# Nanobody swaps against a zinc-ribbon domain-containing protein

Target, a zinc-ribbon domain-containing protein from Sphingomonadaceae: MARYVNGLKVPTAIFEAAAFHYDVKVSCRCGHTAVFAPHGLWWKFYRKGWHDNFFDARERFYCRMCWLAAKRKVRPIRVESVKQLIVVELPLPDERIWKRERKRFRG

Starting nanobody, numbered sequentially along its chain: QVQLQESGGGLVQAGGSLRLSCTASGRTFSRYLMGWFRQAPGKDREFVAAINSGGTTIDNAGSVKGRFTISRDNAKNTVYLQMNSLKPEDTAVYYCAAMTDGDFAFYDDEEYWGQGTQVTVSS

All structures and binding outcomes here are computational estimates, and none has been measured.

## 1. G102S

Binder G102, in CDR3, only grazes target R64. How does serine compare?

Predicted binding is essentially unchanged, so the starting design remains the reference, the best design so far. S102 forms a backbone hydrogen bond to target R64, but binder D109 loses its salt bridge to target K44, and the shifts may cancel.

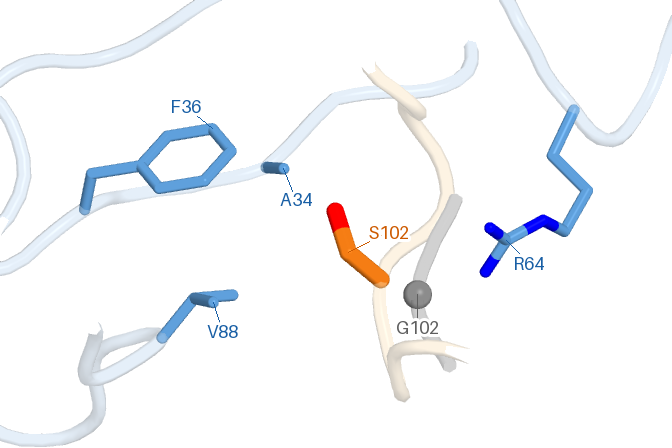
G102S near target A34, F36 and R64, with the old side chain gray, the new one orange and target residues blue. Only one of the repeated predictions is pictured each time, with dashes for its possible hydrogen bonds; some don't hold up in repeat predictions, and the text doesn't count them.

## 2. A105V + F106T

In CDR3, A105 pairs backbones with target Y62, while F106 nestles among target L41, K44, W50, F61 and L90. What follows from valine and threonine here?

The candidate comes out far behind in the prediction. V105 keeps the pairing, and T106 hydrogen-bonds to target K44 but misses L41 and L90. A small polar group probably fills this hydrophobic pocket poorly, though valine may share the blame.

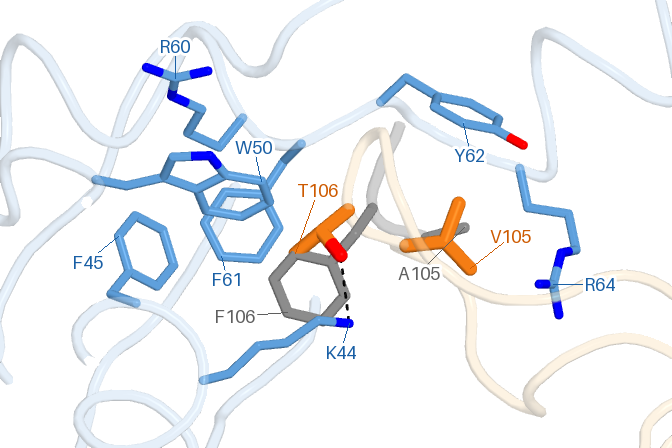
A105V + F106T with target K44, W50, F61 and Y62.

## 3. F106L + D108Q

Beside the pocket-filling F106, binder D108 forms salt bridges with target K44 and K48. How do leucine and glutamine fare?

Predicted affinity decreases. L106 stays in the pocket without reaching target W50 or L90, and Q108 offers only a hydrogen bond to K48. Lost bulk, lost charge or both could be responsible.

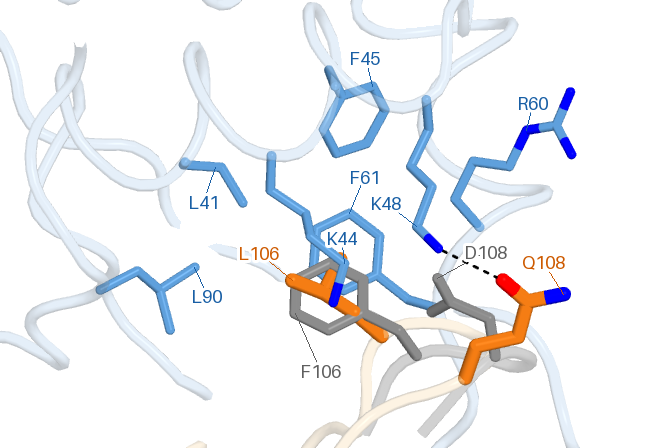
F106L + D108Q with target L41, K44, K48 and F61.

## 4. D103E

In CDR3, D103 pairs backbones with target R64 and rests against M65. Does a longer acid matter?

The prediction is level, and the reference stays. E103 keeps the pairing, leans on target H32 and hydrogen-bonds to the T33 backbone. The preserved main-chain bond may matter more than the side chain.

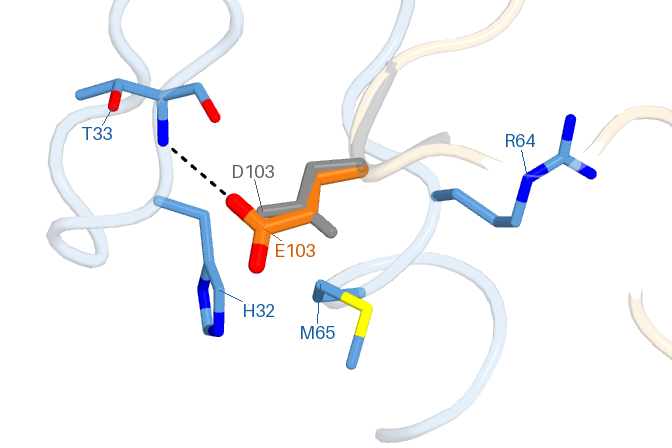
D103E with target H32, T33, R64 and M65.

## 5. A105V + F106Q

Binder A105 lies along target Y62, and F106 occupies the pocket lined by target L41 and F61. What about valine paired with glutamine?

Predicted binding is greatly reduced. The model finds no reliable placement, so there are no new contacts to read. A polar amide plausibly suits the pocket badly, but the swaps cannot be separated.

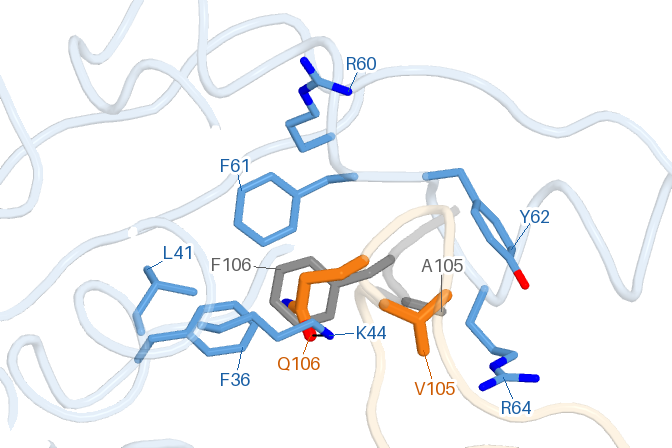
A105V + F106Q with target L41, K44, F61 and Y62.

## 6. Y107R

In CDR3, Y107 spreads over target E59, R60, F61, Y62, K73 and R75, hydrogen-bonding to the R60 and K73 backbones. What does arginine do?

Predicted affinity increases, and this candidate becomes the reference. R107 keeps those bonds and adds one to the target F61 backbone. Its flexible, hydrogen-donating side chain seems to suit the backbone carbonyls, despite the positive charges nearby.

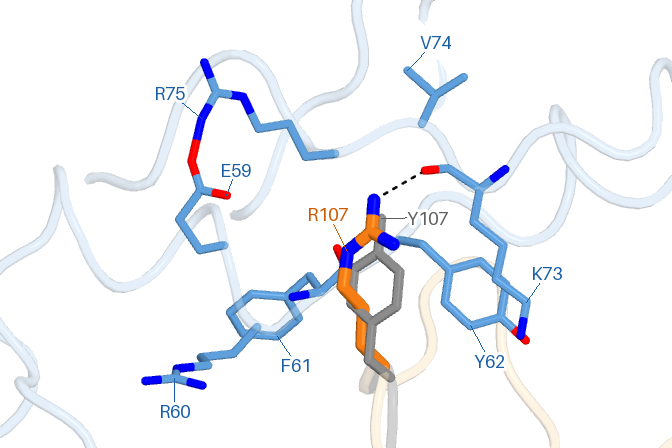
Y107R with target R60, F61, Y62 and K73.

## 7. D103G + F104Y

Binder D103 bonds to the target R64 backbone, and F104 sits in a second pocket that includes target V26, C28, A34, C63 and P76. How do glycine and tyrosine compare?

This pair falls far behind in the prediction. G103 trades the R64 pairing for a bond to target H32, while Y104 bonds to the C28 backbone. Glycine may loosen the loop, or the hydroxyl may be costly to bury.

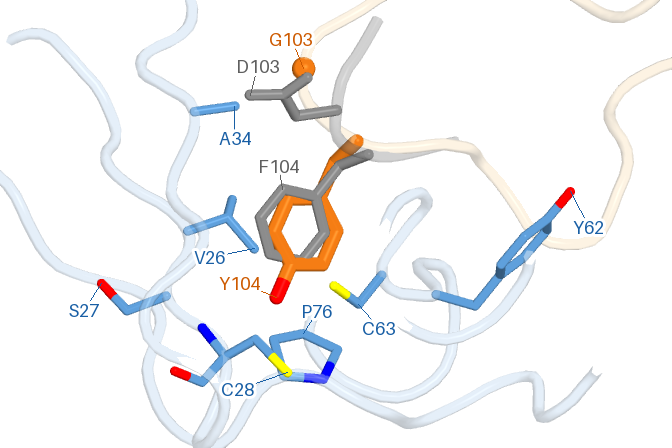
D103G + F104Y with target V26, C28, A34 and C63.

## 8. L33F + A105P

Binder L33, in CDR1, hardly reaches target R64, and A105 pairs with target Y62. What happens with phenylalanine and proline?

Predicted binding is improved, and both swaps enter the reference. F33 lies against target R64 and L68, while P105 keeps the pairing and also touches R64. Added packing or a stiffer CDR3 could explain the gain, but neither swap is tested alone.

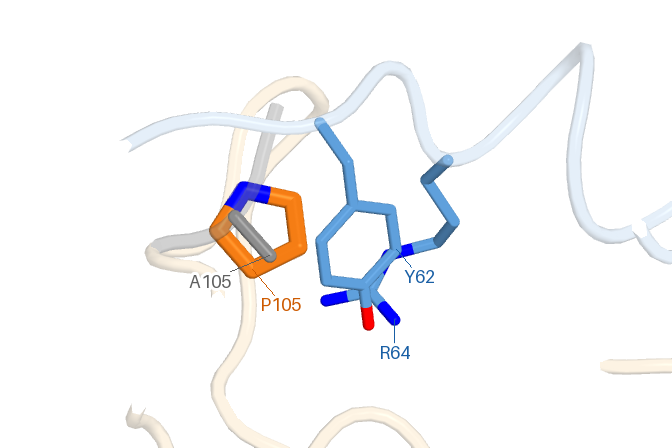
A105P with target Y62 and R64.

## 9. E111R

In the reference, CDR3 residue E111 forms a salt bridge with target K73. What does reversing its charge do?

Predicted affinity drops sharply, and the complex has no dependable modelled arrangement. Arginine likely replaces attraction to that lysine with repulsion.

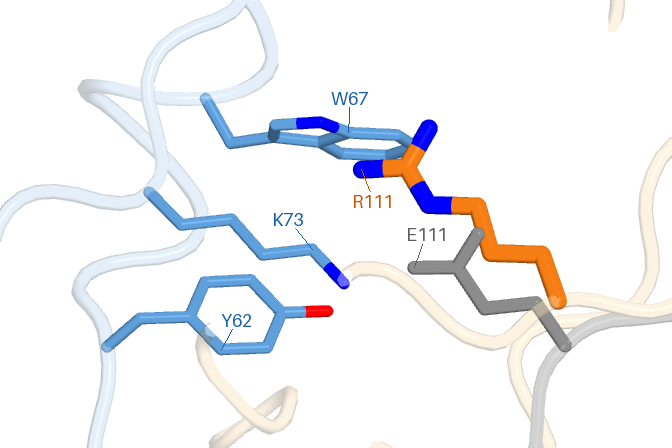
E111R laid onto the earlier design's pose, with target Y62, W67 and K73.

## 10. D101H

In CDR3, D101 just brushes target R64. How does histidine fare?

It comes out far behind in the prediction. H101 is equally peripheral, so the contacts do not explain the loss. Removing a negative charge near a basic surface is one possible cause.

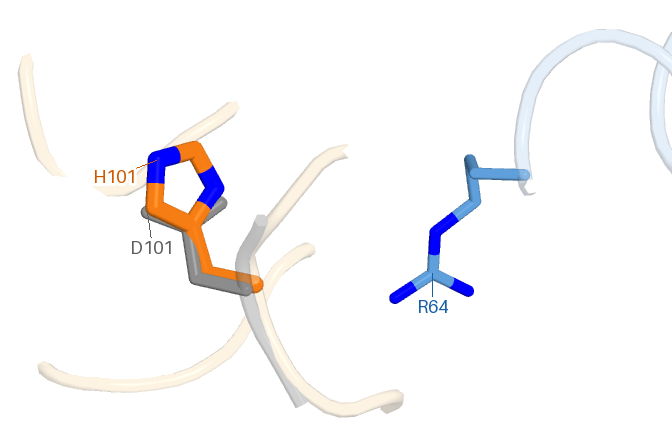
D101H beside target R64.

## 11. F106S

Binder F106 now contacts target L41, K44, W50, R60 and F61. What does serine alone do?

Predicted binding is reduced. S106 hydrogen-bonds to target K44 and touches W50, but leaves L41 and F61. This isolated swap suggests that a polar bond cannot replace the ring's packing.

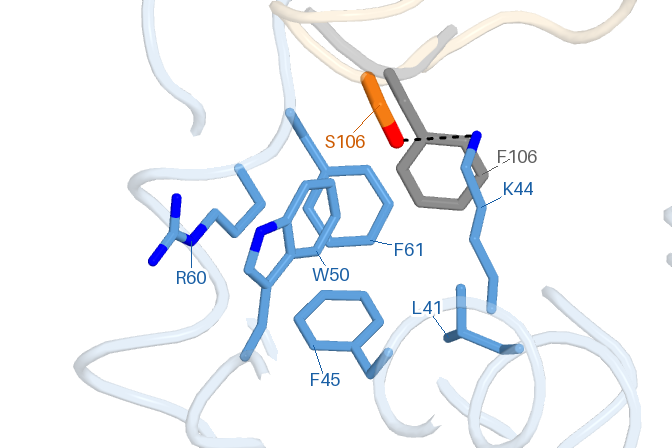
F106S with target L41, K44, W50 and F61.

## 12. F104W + R107Y

Binder F104 fills the pocket around target V26 and C63, and R107 bonds to the target R60 and K73 backbones. How do tryptophan and a return to tyrosine compare?

Predicted affinity decreases steeply. W104 adds contact with target F61 and Y62, and Y107 regains its original partners. Undoing the arginine probably costs something, and tryptophan may crowd the pocket.

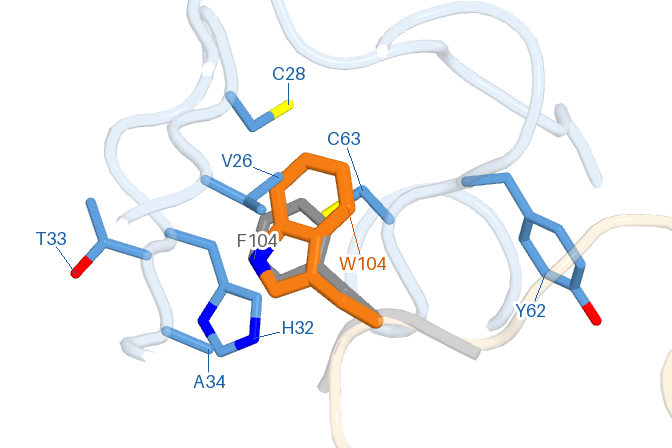
F104W with target V26, C28, A34 and C63.

## 13. D103Y

Binder D103 meets target R64 backbone to backbone. Does an aromatic side chain change things?

Predicted binding holds steady, as does the reference. Y103 retains the pairing and rests on target M65. As with glutamate, the position appears tolerant while that bond survives.

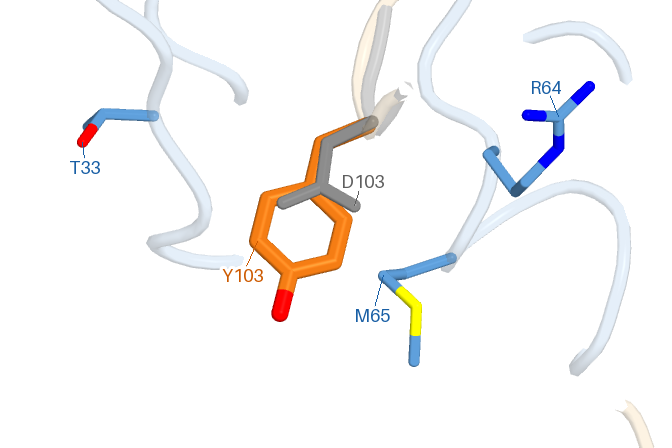
D103Y with target T33, R64 and M65.

## 14. I58V + T100I

Binder I58, in CDR2, touches target M65, and T100, in CDR3, makes a backbone hydrogen bond to target R64. What do valine and isoleucine bring?

The prediction puts this candidate well behind. V58 loses target M65 and only skims L68, while I100 keeps its bond. The lost packing may contribute, though an effect of isoleucine on loop shape cannot be excluded.

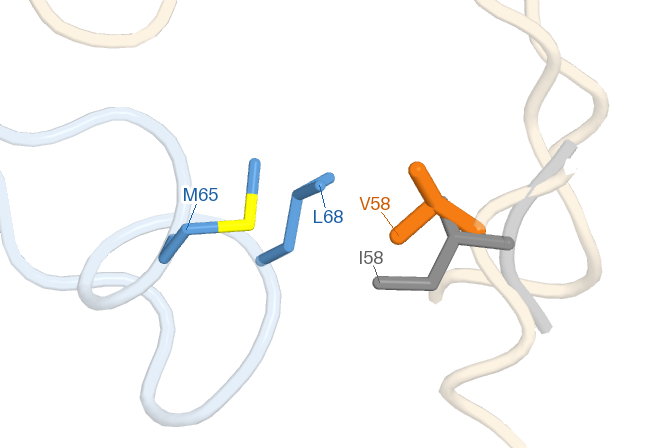
I58V with target M65 and L68.

## 15. M99L + P105W

In CDR3, M99 lies against target R64 and W67, and P105 against target Y62 and R64. How do leucine and tryptophan fare?

Predicted binding is much reduced. L99 loses target R64, W105 reaches W67, and binder T100 loses its bond to R64. Either swap may disturb how the loop wraps that arginine.

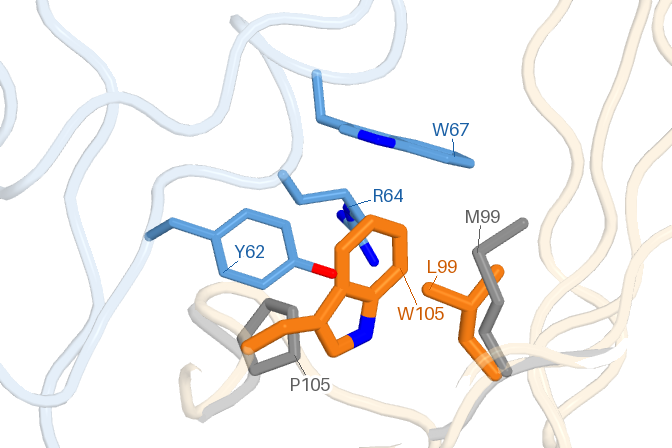
M99L + P105W with target Y62, R64 and W67.

## 16. D103V + F104L

Binder D103 pairs with target R64, while F104 contacts a pocket including target V26, C28, H32, F36 and P76. What follows from two aliphatic replacements?

The candidate comes out ahead in the prediction and becomes the reference. V103 keeps the pairing and adds target M65. L104 touches a narrower patch of target V26, T33, A34, C63 and P76, and binder F106 now reaches target F36. The loop may seat more comfortably, but neither swap can be credited alone.

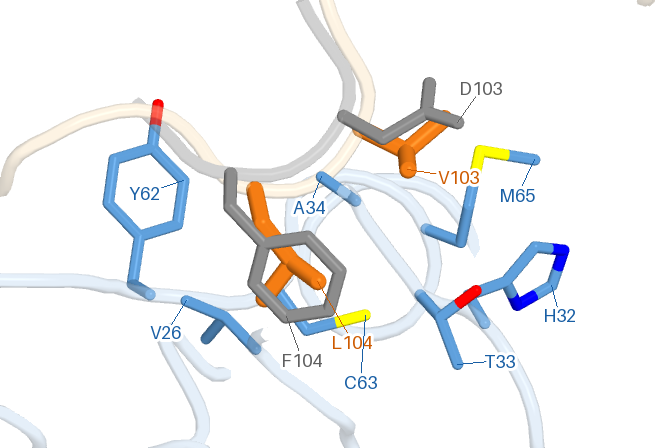
D103V + F104L with target V26, A34, C63 and M65.

## What this target wants from a binder

The best design overall carries L33F + D103V + F104L + A105P + Y107R and is far ahead of the start in predicted binding: QVQLQESGGGLVQAGGSLRLSCTASGRTFSRYFMGWFRQAPGKDREFVAAINSGGTTIDNAGSVKGRFTISRDNAKNTVYLQMNSLKPEDTAVYYCAAMTDGVLPFRDDEEYWGQGTQVTVSS

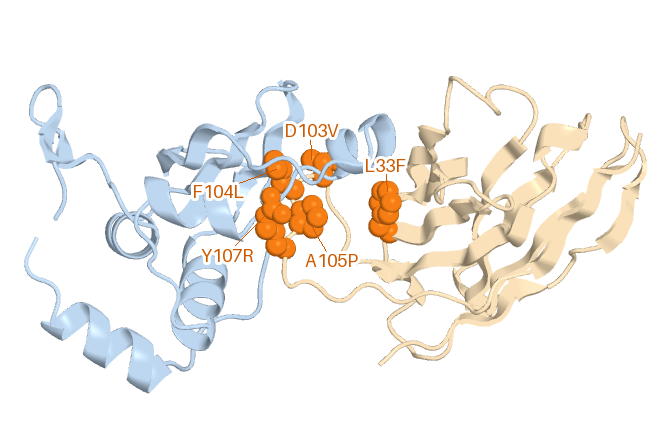
The final complex, with the target pale blue, the binder pale orange and side chains that differ from the start as orange spheres.

The predictions favor a CDR3 whose backbone pairs with target R64, Y62 and R60 through binder positions 103, 105 and 107. Position 103 accepts varied side chains, proline fits at 105, and arginine is preferred over tyrosine at 107. The pockets appear to suit hydrophobic groups: leucine at 104, tested alongside V103, and phenylalanine at 106.

Around this core, the favored design keeps acids at 108, 109 and 111 facing target K44, K48 and K73, plus D101. Binder F33, F37, F47, I58 and M99 cover the target helix bearing R64, M65, W67 and L68.

The predictions argue against small or polar residues at 106, arginine at 111 and histidine at 101. Larger rings at 104, valine or tryptophan at 105, glycine at 103 and a shorter side chain at 58 also warrant caution, though each fell behind only in combination with another swap.